Binder variants against a YdhG-like domain-containing protein

The target is a YdhG-like domain-containing protein from Bacteroidota.

Target sequence: MEDELSPLDAYFAARPEPERSCLHFLRRLILQLDPAMTEAWKYRMPFYYLHGKMFCYLRHHRQYRQPYIGIMEGRRLSHPLLLAEGRARVRILLVDPHQDLDAGTISSILLEARRFYPN

Starting binder: MPSLEEIEDNPKLAAKVMEGVDKYVKERKKLKKEHGGKDTPEFKKKAKKLTKKYGVESIADDFRDDFFNQ

The predicted pose of the binder on its target:
């Protein structure tokens, strides 16, 4: 390949396993949540937009050493797995790449957040 | 200070904010080193003032230090 990877593709390629596979799993899960979901490289991280508005993003949590999903309207949700860590609006969902990933729980939380994004 | 939504709608403002992010990250690293690499209350107070200096408060309010601190 003569061209270098885009920053977005490089982000998903850069982490060692099992985090790399976990990030790819989360990427697919988010994009499959809604046909209108789009992906962008914003604020130096993978960002997801639903109906032109910021929905969620993916990042690495330095302290927990795990990927997480940052849910932009997360303060409007009430779920024991969501953490604020002093954020005004965003809530985060940590994902342990060393355990079986609970797609059902993650999808359920994201579907609740989706309710704030009418067409 | 502009919200994330306002930054999203204005490419010129977004570019300026990201320049501020770069400067904030560099200066924040020096500040943390001066405090022994620890998140002391004094470090946190100074780091908060630093977000104002570089115009990155909206990013800090929503994304917190895990966006800036790598």

All structures and binding outcomes here are computed predictions, and none has been measured at the bench.

1. The first mutant carries E8A, in helix 1. In the starting design, our parent, E8 forms a salt bridge with target K42, hydrogen-bonds to Y43 and Y49, and lies against both tyrosines and M54. The mutant underperforms in silico and cannot be placed on the target with confidence. Alanine has neither the charge nor the reach for that network, which probably explains the loss.

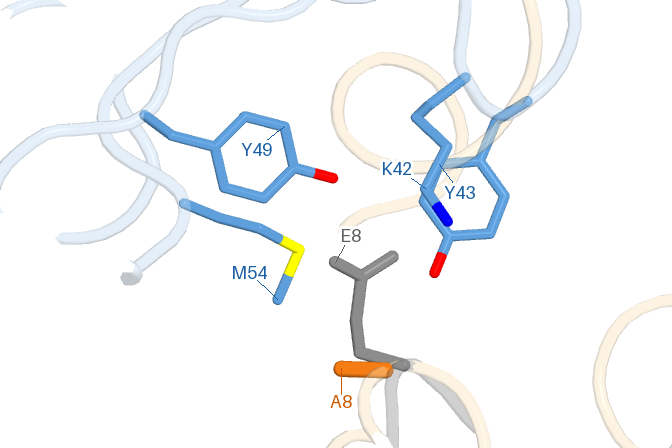
E8A laid onto the parent's pose, with the old side chain gray, the new one orange, and target K42, Y43, Y49 and M54 blue. In every panel, a dashed line is a polar contact in that particular model; the text follows the consensus of the predictions, so the two can differ.

2. E8R replaces the same glutamate, the partner of target K42, Y43 and Y49, with a long, positive side chain. It ranks lower than the parent, and its pose is uncertain. With both alanine and arginine falling short, the site seems to favor a carboxylate, which can accept hydrogen bonds from tyrosines and complement a nearby lysine.

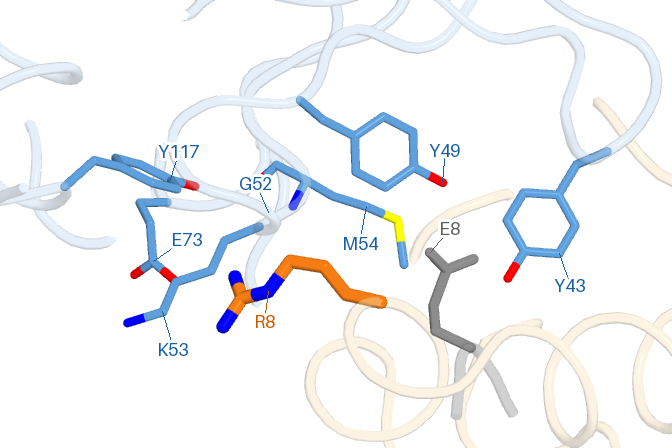
E8R, shown with target residues including Y43, Y49, K53 and M54.

3. D62W, in helix 4, puts tryptophan in place of an aspartate that pairs with target R89. The ranking hardly moves, so the parent stays. W62 rests on target M72, R89 and V90, and binder F67 gains packing against target R59. Meanwhile binder E5 leaves target M54, and binder D66 loses its salt bridge to target R87. The added packing may roughly pay for what is lost.

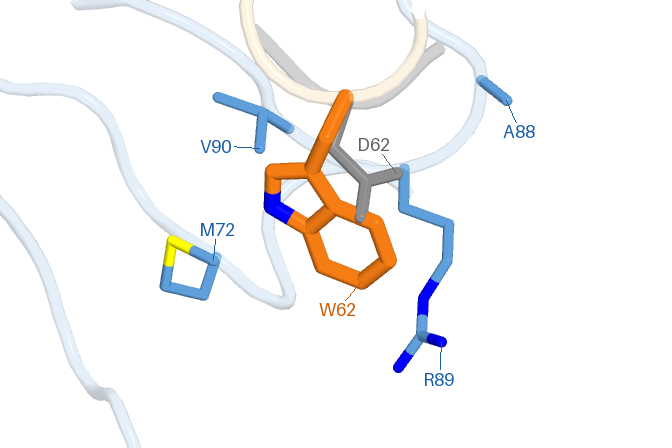
D62W beside target M72, A88, R89 and V90.

4. D66S shortens a residue in the binder's C-terminal loop, where the aspartate packs against and hydrogen-bonds to target Y68 and pairs with R87. This mutant ranks about level with the parent and is not kept. S66 sits against target M45 and R59, with a backbone hydrogen bond to the latter, while binder L4, E5 and R64 lose packing on target Y43, M54 and R87, respectively. The loop apparently has more than one comparable way to settle.

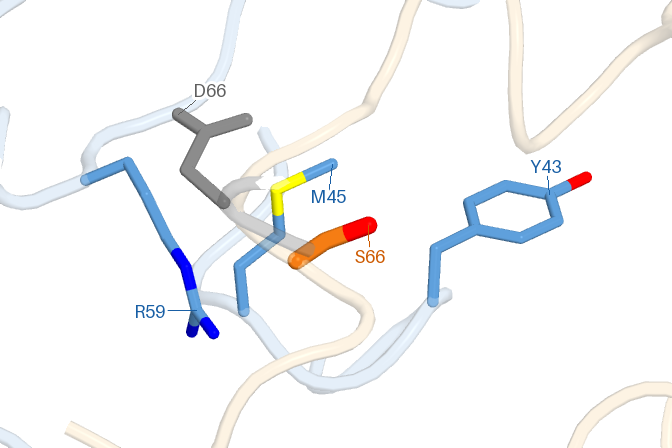
D66S with target Y43, M45 and R59, the parent laid onto the mutant's pose.

5. L4F enlarges a helix 1 leucine that leans on target Y43. The mutant underperforms the parent in silico, and no reliable binding mode emerges. Both side chains are hydrophobic, so shape is the likelier problem: a rigid ring may not fit where the branched leucine does.

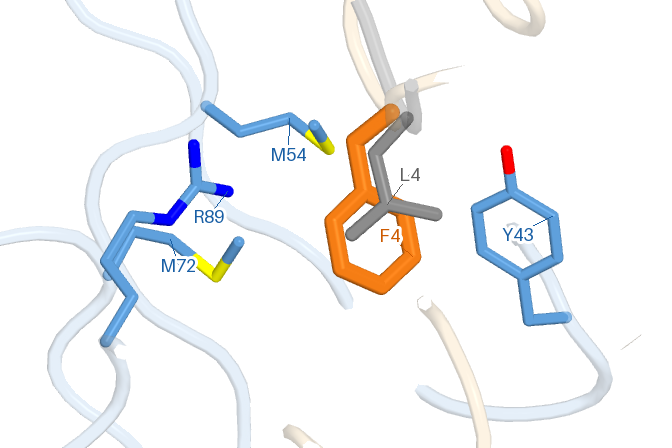
L4F with target Y43, M54, M72 and R89.

6. In helix 2, D22 makes a salt bridge with target R44, and D22E lengthens it by a methylene. This ranks lower. There is no trustworthy pose to inspect, but since the charge is unchanged, the result suggests that the exact placement of the carboxylate matters.

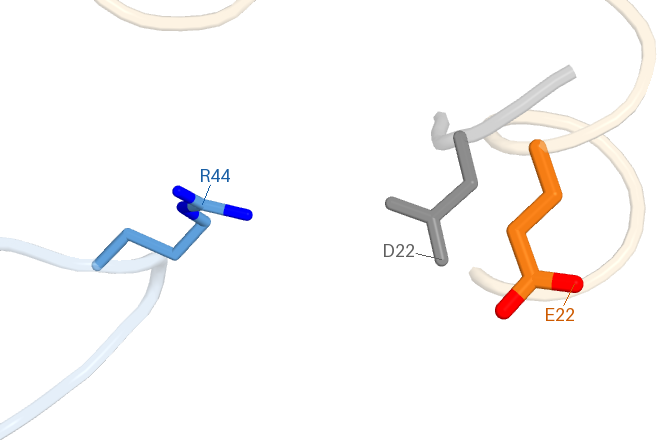
D22E and target R44.

7. R64F changes a binder loop arginine that lies along target G86 and R87 and hydrogen-bonds to the G86 backbone. The parent outperforms this mutant in silico. The mutant's docking is uncertain, so the cause is open: phenylalanine cannot make that hydrogen bond, and its bulky ring may also sit poorly against this polar target loop.

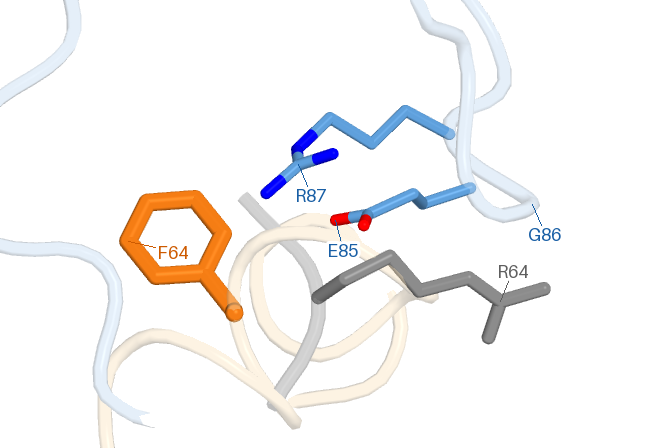
R64F laid onto the parent's pose, next to target E85, G86 and R87.

8. F63L trims a helix 4 phenylalanine that nestles among target Y43, M45, F47, Y57 and M72. The mutant ranks lower, with no dependable placement on the target. Leucine is still hydrophobic, but it probably fills this patch of aromatics and methionines less well than a flat ring.

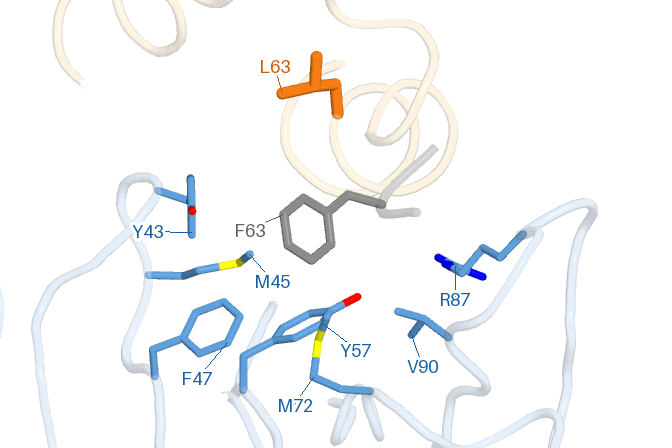
F63L laid onto the parent's pose, among target residues including Y43, M45, F47, Y57 and M72.

9. A14Y puts a tyrosine on helix 2, where the alanine makes no consistent contact with the target. In silico, this mutant outperforms the parent by a wide margin. Y14 packs against target K42 and Y43 and hydrogen-bonds to the Y43 backbone. The gain likely comes from spanning a gap that alanine cannot, adding both buried surface and a polar anchor beside the site that helix 1 already holds. The A14Y mutant becomes the parent.

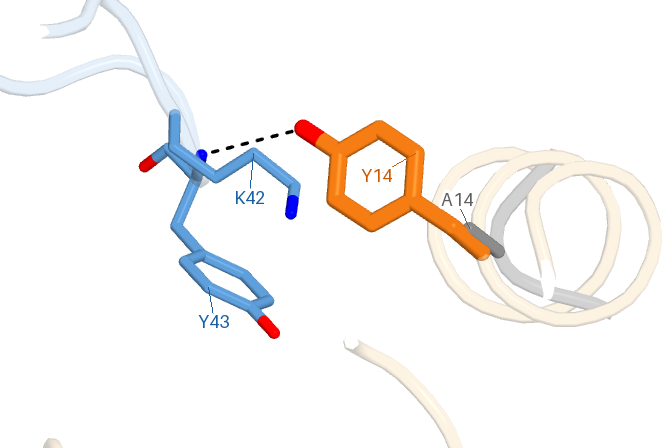
A14Y with target K42 and Y43.

10. F63Y adds a hydroxyl to the binder ring that sits among target Y43, M45, F47, Y57 and M72. It ranks far lower than the new parent, and the complex is no longer confidently predicted. A plausible reading is that this largely nonpolar pocket has no room for the hydroxyl, or no partner to make up for the water it must shed.

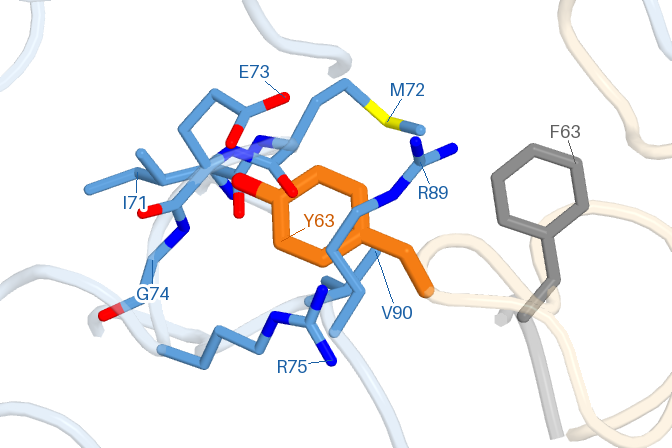
F63Y laid onto the parent's pose, with target residues including M72, E73, R89 and V90.

11. F67M swaps a ring for a flexible chain in the binder's C-terminal loop, where F67 touches target Y43 and M45. The result is essentially a tie, and the parent is retained. M67 keeps both contacts and adds a backbone hydrogen bond to target R59. Binder N69 now meets target R62, but binder K32 also comes near that arginine's like charge. Methionine seems an adequate substitute for packing, and the other changes may offset each other.

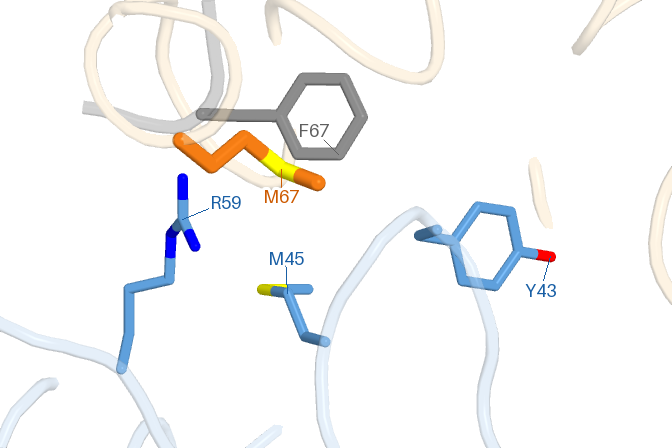
F67M with target Y43, M45 and R59.

12. M18W introduces a bulky indole on helix 2, where methionine lies against target Y43 and R44. The mutant underperforms in silico. W18 touches the same residues and binder L4 gains a backbone hydrogen bond to target Y43, but binder E8 loses its salt bridge to target K42 and its hydrogen bond to Y43. The larger side chain may disturb the neighboring polar network without finding a new partner of its own.

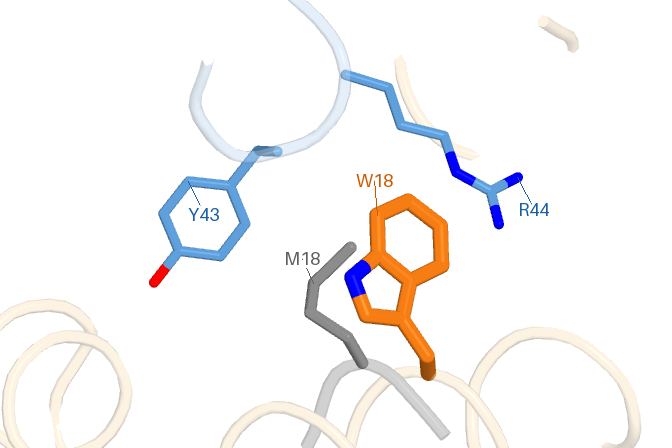
M18W with target Y43 and R44.

13. D62W is now made on the parent carrying Y14, again removing the aspartate that pairs with target R89. This time it ranks lower. As before, W62 contacts target M72, R89 and V90, and binder F67 picks up target R59, so the contacts do not explain the different outcome. In neither background does the extra packing appear to be worth more than the salt bridge.

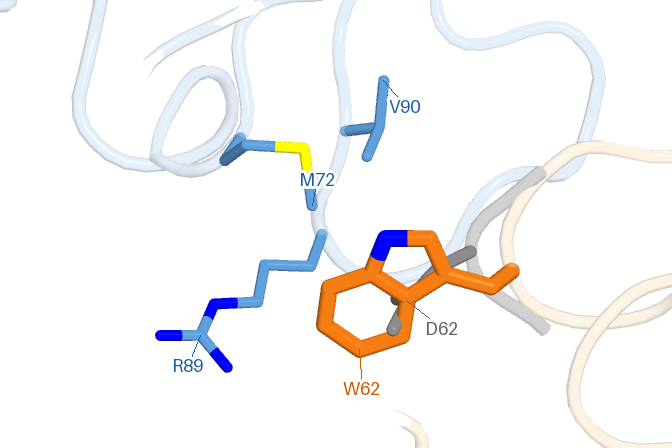
D62W with target M72, R89 and V90.

14. F67Y adds a hydroxyl to the binder loop phenylalanine that rests on target Y43 and M45. This mutant outperforms the parent in silico. Y67 preserves that packing, extends it to target R59, makes a backbone hydrogen bond to R59, and hydrogen-bonds to the backbone of target Y43. Methionine also makes the R59 backbone bond without benefit, so the bond to Y43 and the broader packing are the likelier sources of the gain. F67Y joins A14Y in the parent.

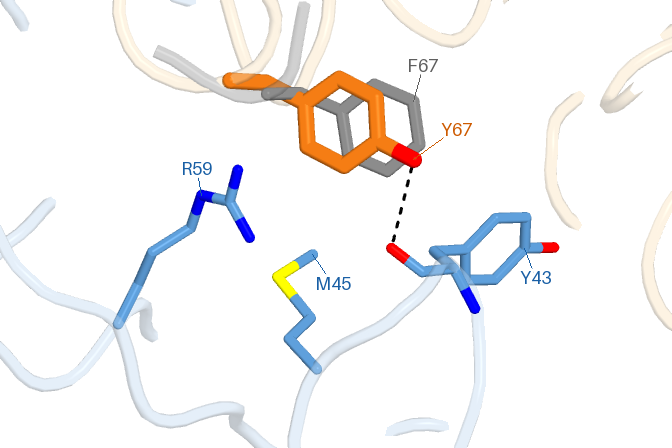
F67Y with target Y43, M45 and R59.

15. N69E places a negative charge near the binder's C-terminus, where the asparagine only grazes target R62. The ranking is about unchanged, and the edit is not carried forward. E69 is just as loosely associated with that arginine. An opposite charge nearby probably counts for little unless the two groups are held together.

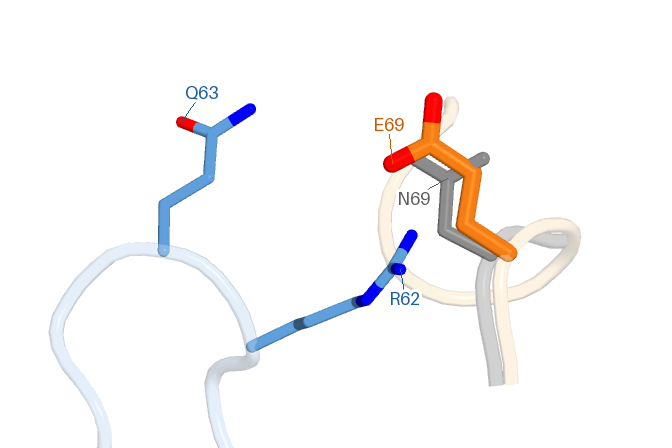
N69E with target R62 and Q63.

16. F63L is repeated on the parent carrying Y14 and Y67, in which F63 contacts target Y43, M45, F47 and Y57. The mutant ranks far lower and has no well-defined pose. The added tyrosines do not seem able to compensate for a smaller side chain in this pocket.

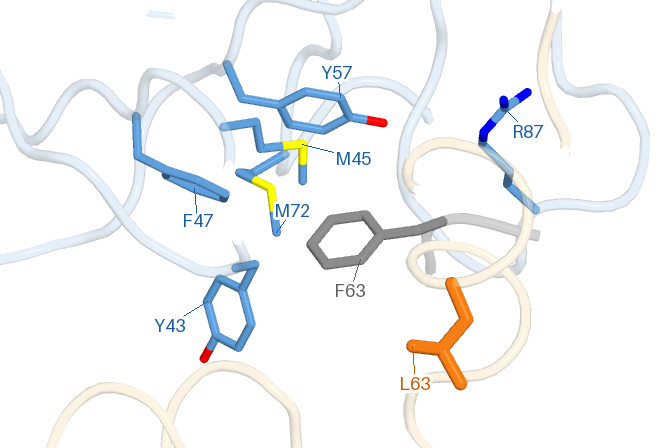
F63L laid onto the parent's pose, with target Y43, M45, F47, Y57, M72 and R87.

17. R64G removes the side chain of the binder loop arginine, which in this parent lies against target G86 and R87. The mutant ranks far higher and becomes the parent. G64 itself only brushes target R87. Elsewhere, binder I7 and E8 gain packing on target Y43 and E8 adds a backbone hydrogen bond to it, while binder D62 loses contact with target V90. Glycine may give the loop the room or flexibility to let helix 1 seat more closely. That would fit the R64F result too, with bulk as the problem, although the two edits are made on different parents.

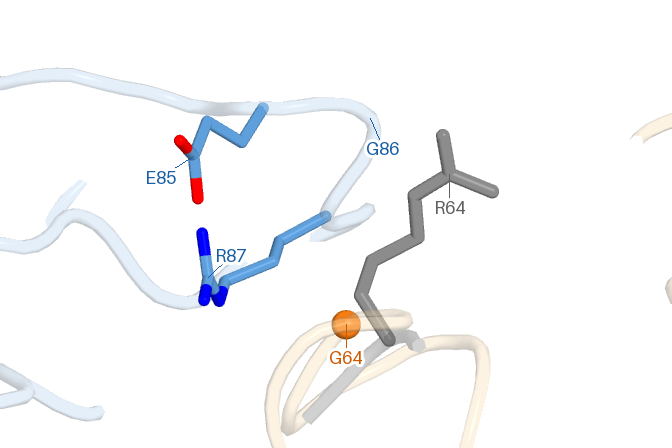
R64G with target E85, G86 and R87.

The best design of the series carries A14Y, R64G and F67Y. It ranks far higher than the starting binder, and its interface is predicted with confidence.

Final binder: MPSLEEIEDNPKLYAKVMEGVDKYVKERKKLKKEHGGKDTPEFKKKAKKLTKKYGVESIADDFGDDYFNQ

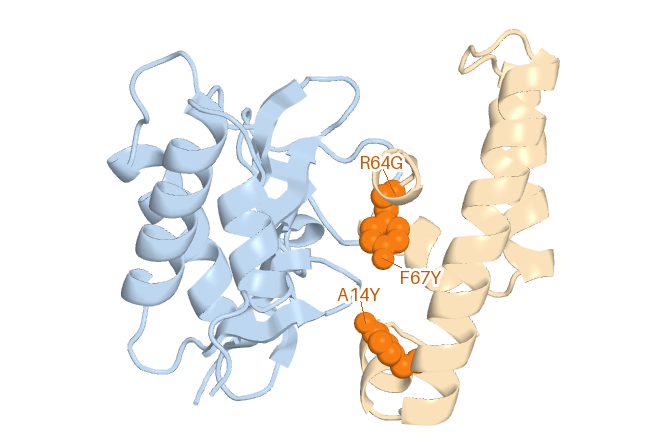
The final complex, with the target pale blue, the binder pale orange, and the side chains that differ from the start as orange spheres.

The predictions favor a binder that surrounds target Y43 and fills the hydrophobic pocket next to it. Binder L4, I7, E8, Y14, M18, I59, F63 and Y67 all converge on that tyrosine. F63 also reaches target M45, F47 and Y57, and phenylalanine is clearly preferred there over leucine or tyrosine. At binder positions 14 and 67, tyrosine is favored, probably because it can pack while hydrogen-bonding to the backbone of target Y43.

Around this core, the predictions favor acidic binder residues: glutamate at 8, by target Y43 and Y49, aspartate at 22, facing target R44, and aspartate at 62, which shares target R89 with binder E5. Glycine is the best of the residues tried at binder position 64, while the edits at 66 and 69 make little difference. The changes to avoid, for predicted binding, are removing or reversing the charge at binder position 8, lengthening the acid at 22, and putting bulky aromatics at 4, 18, 62 or 64.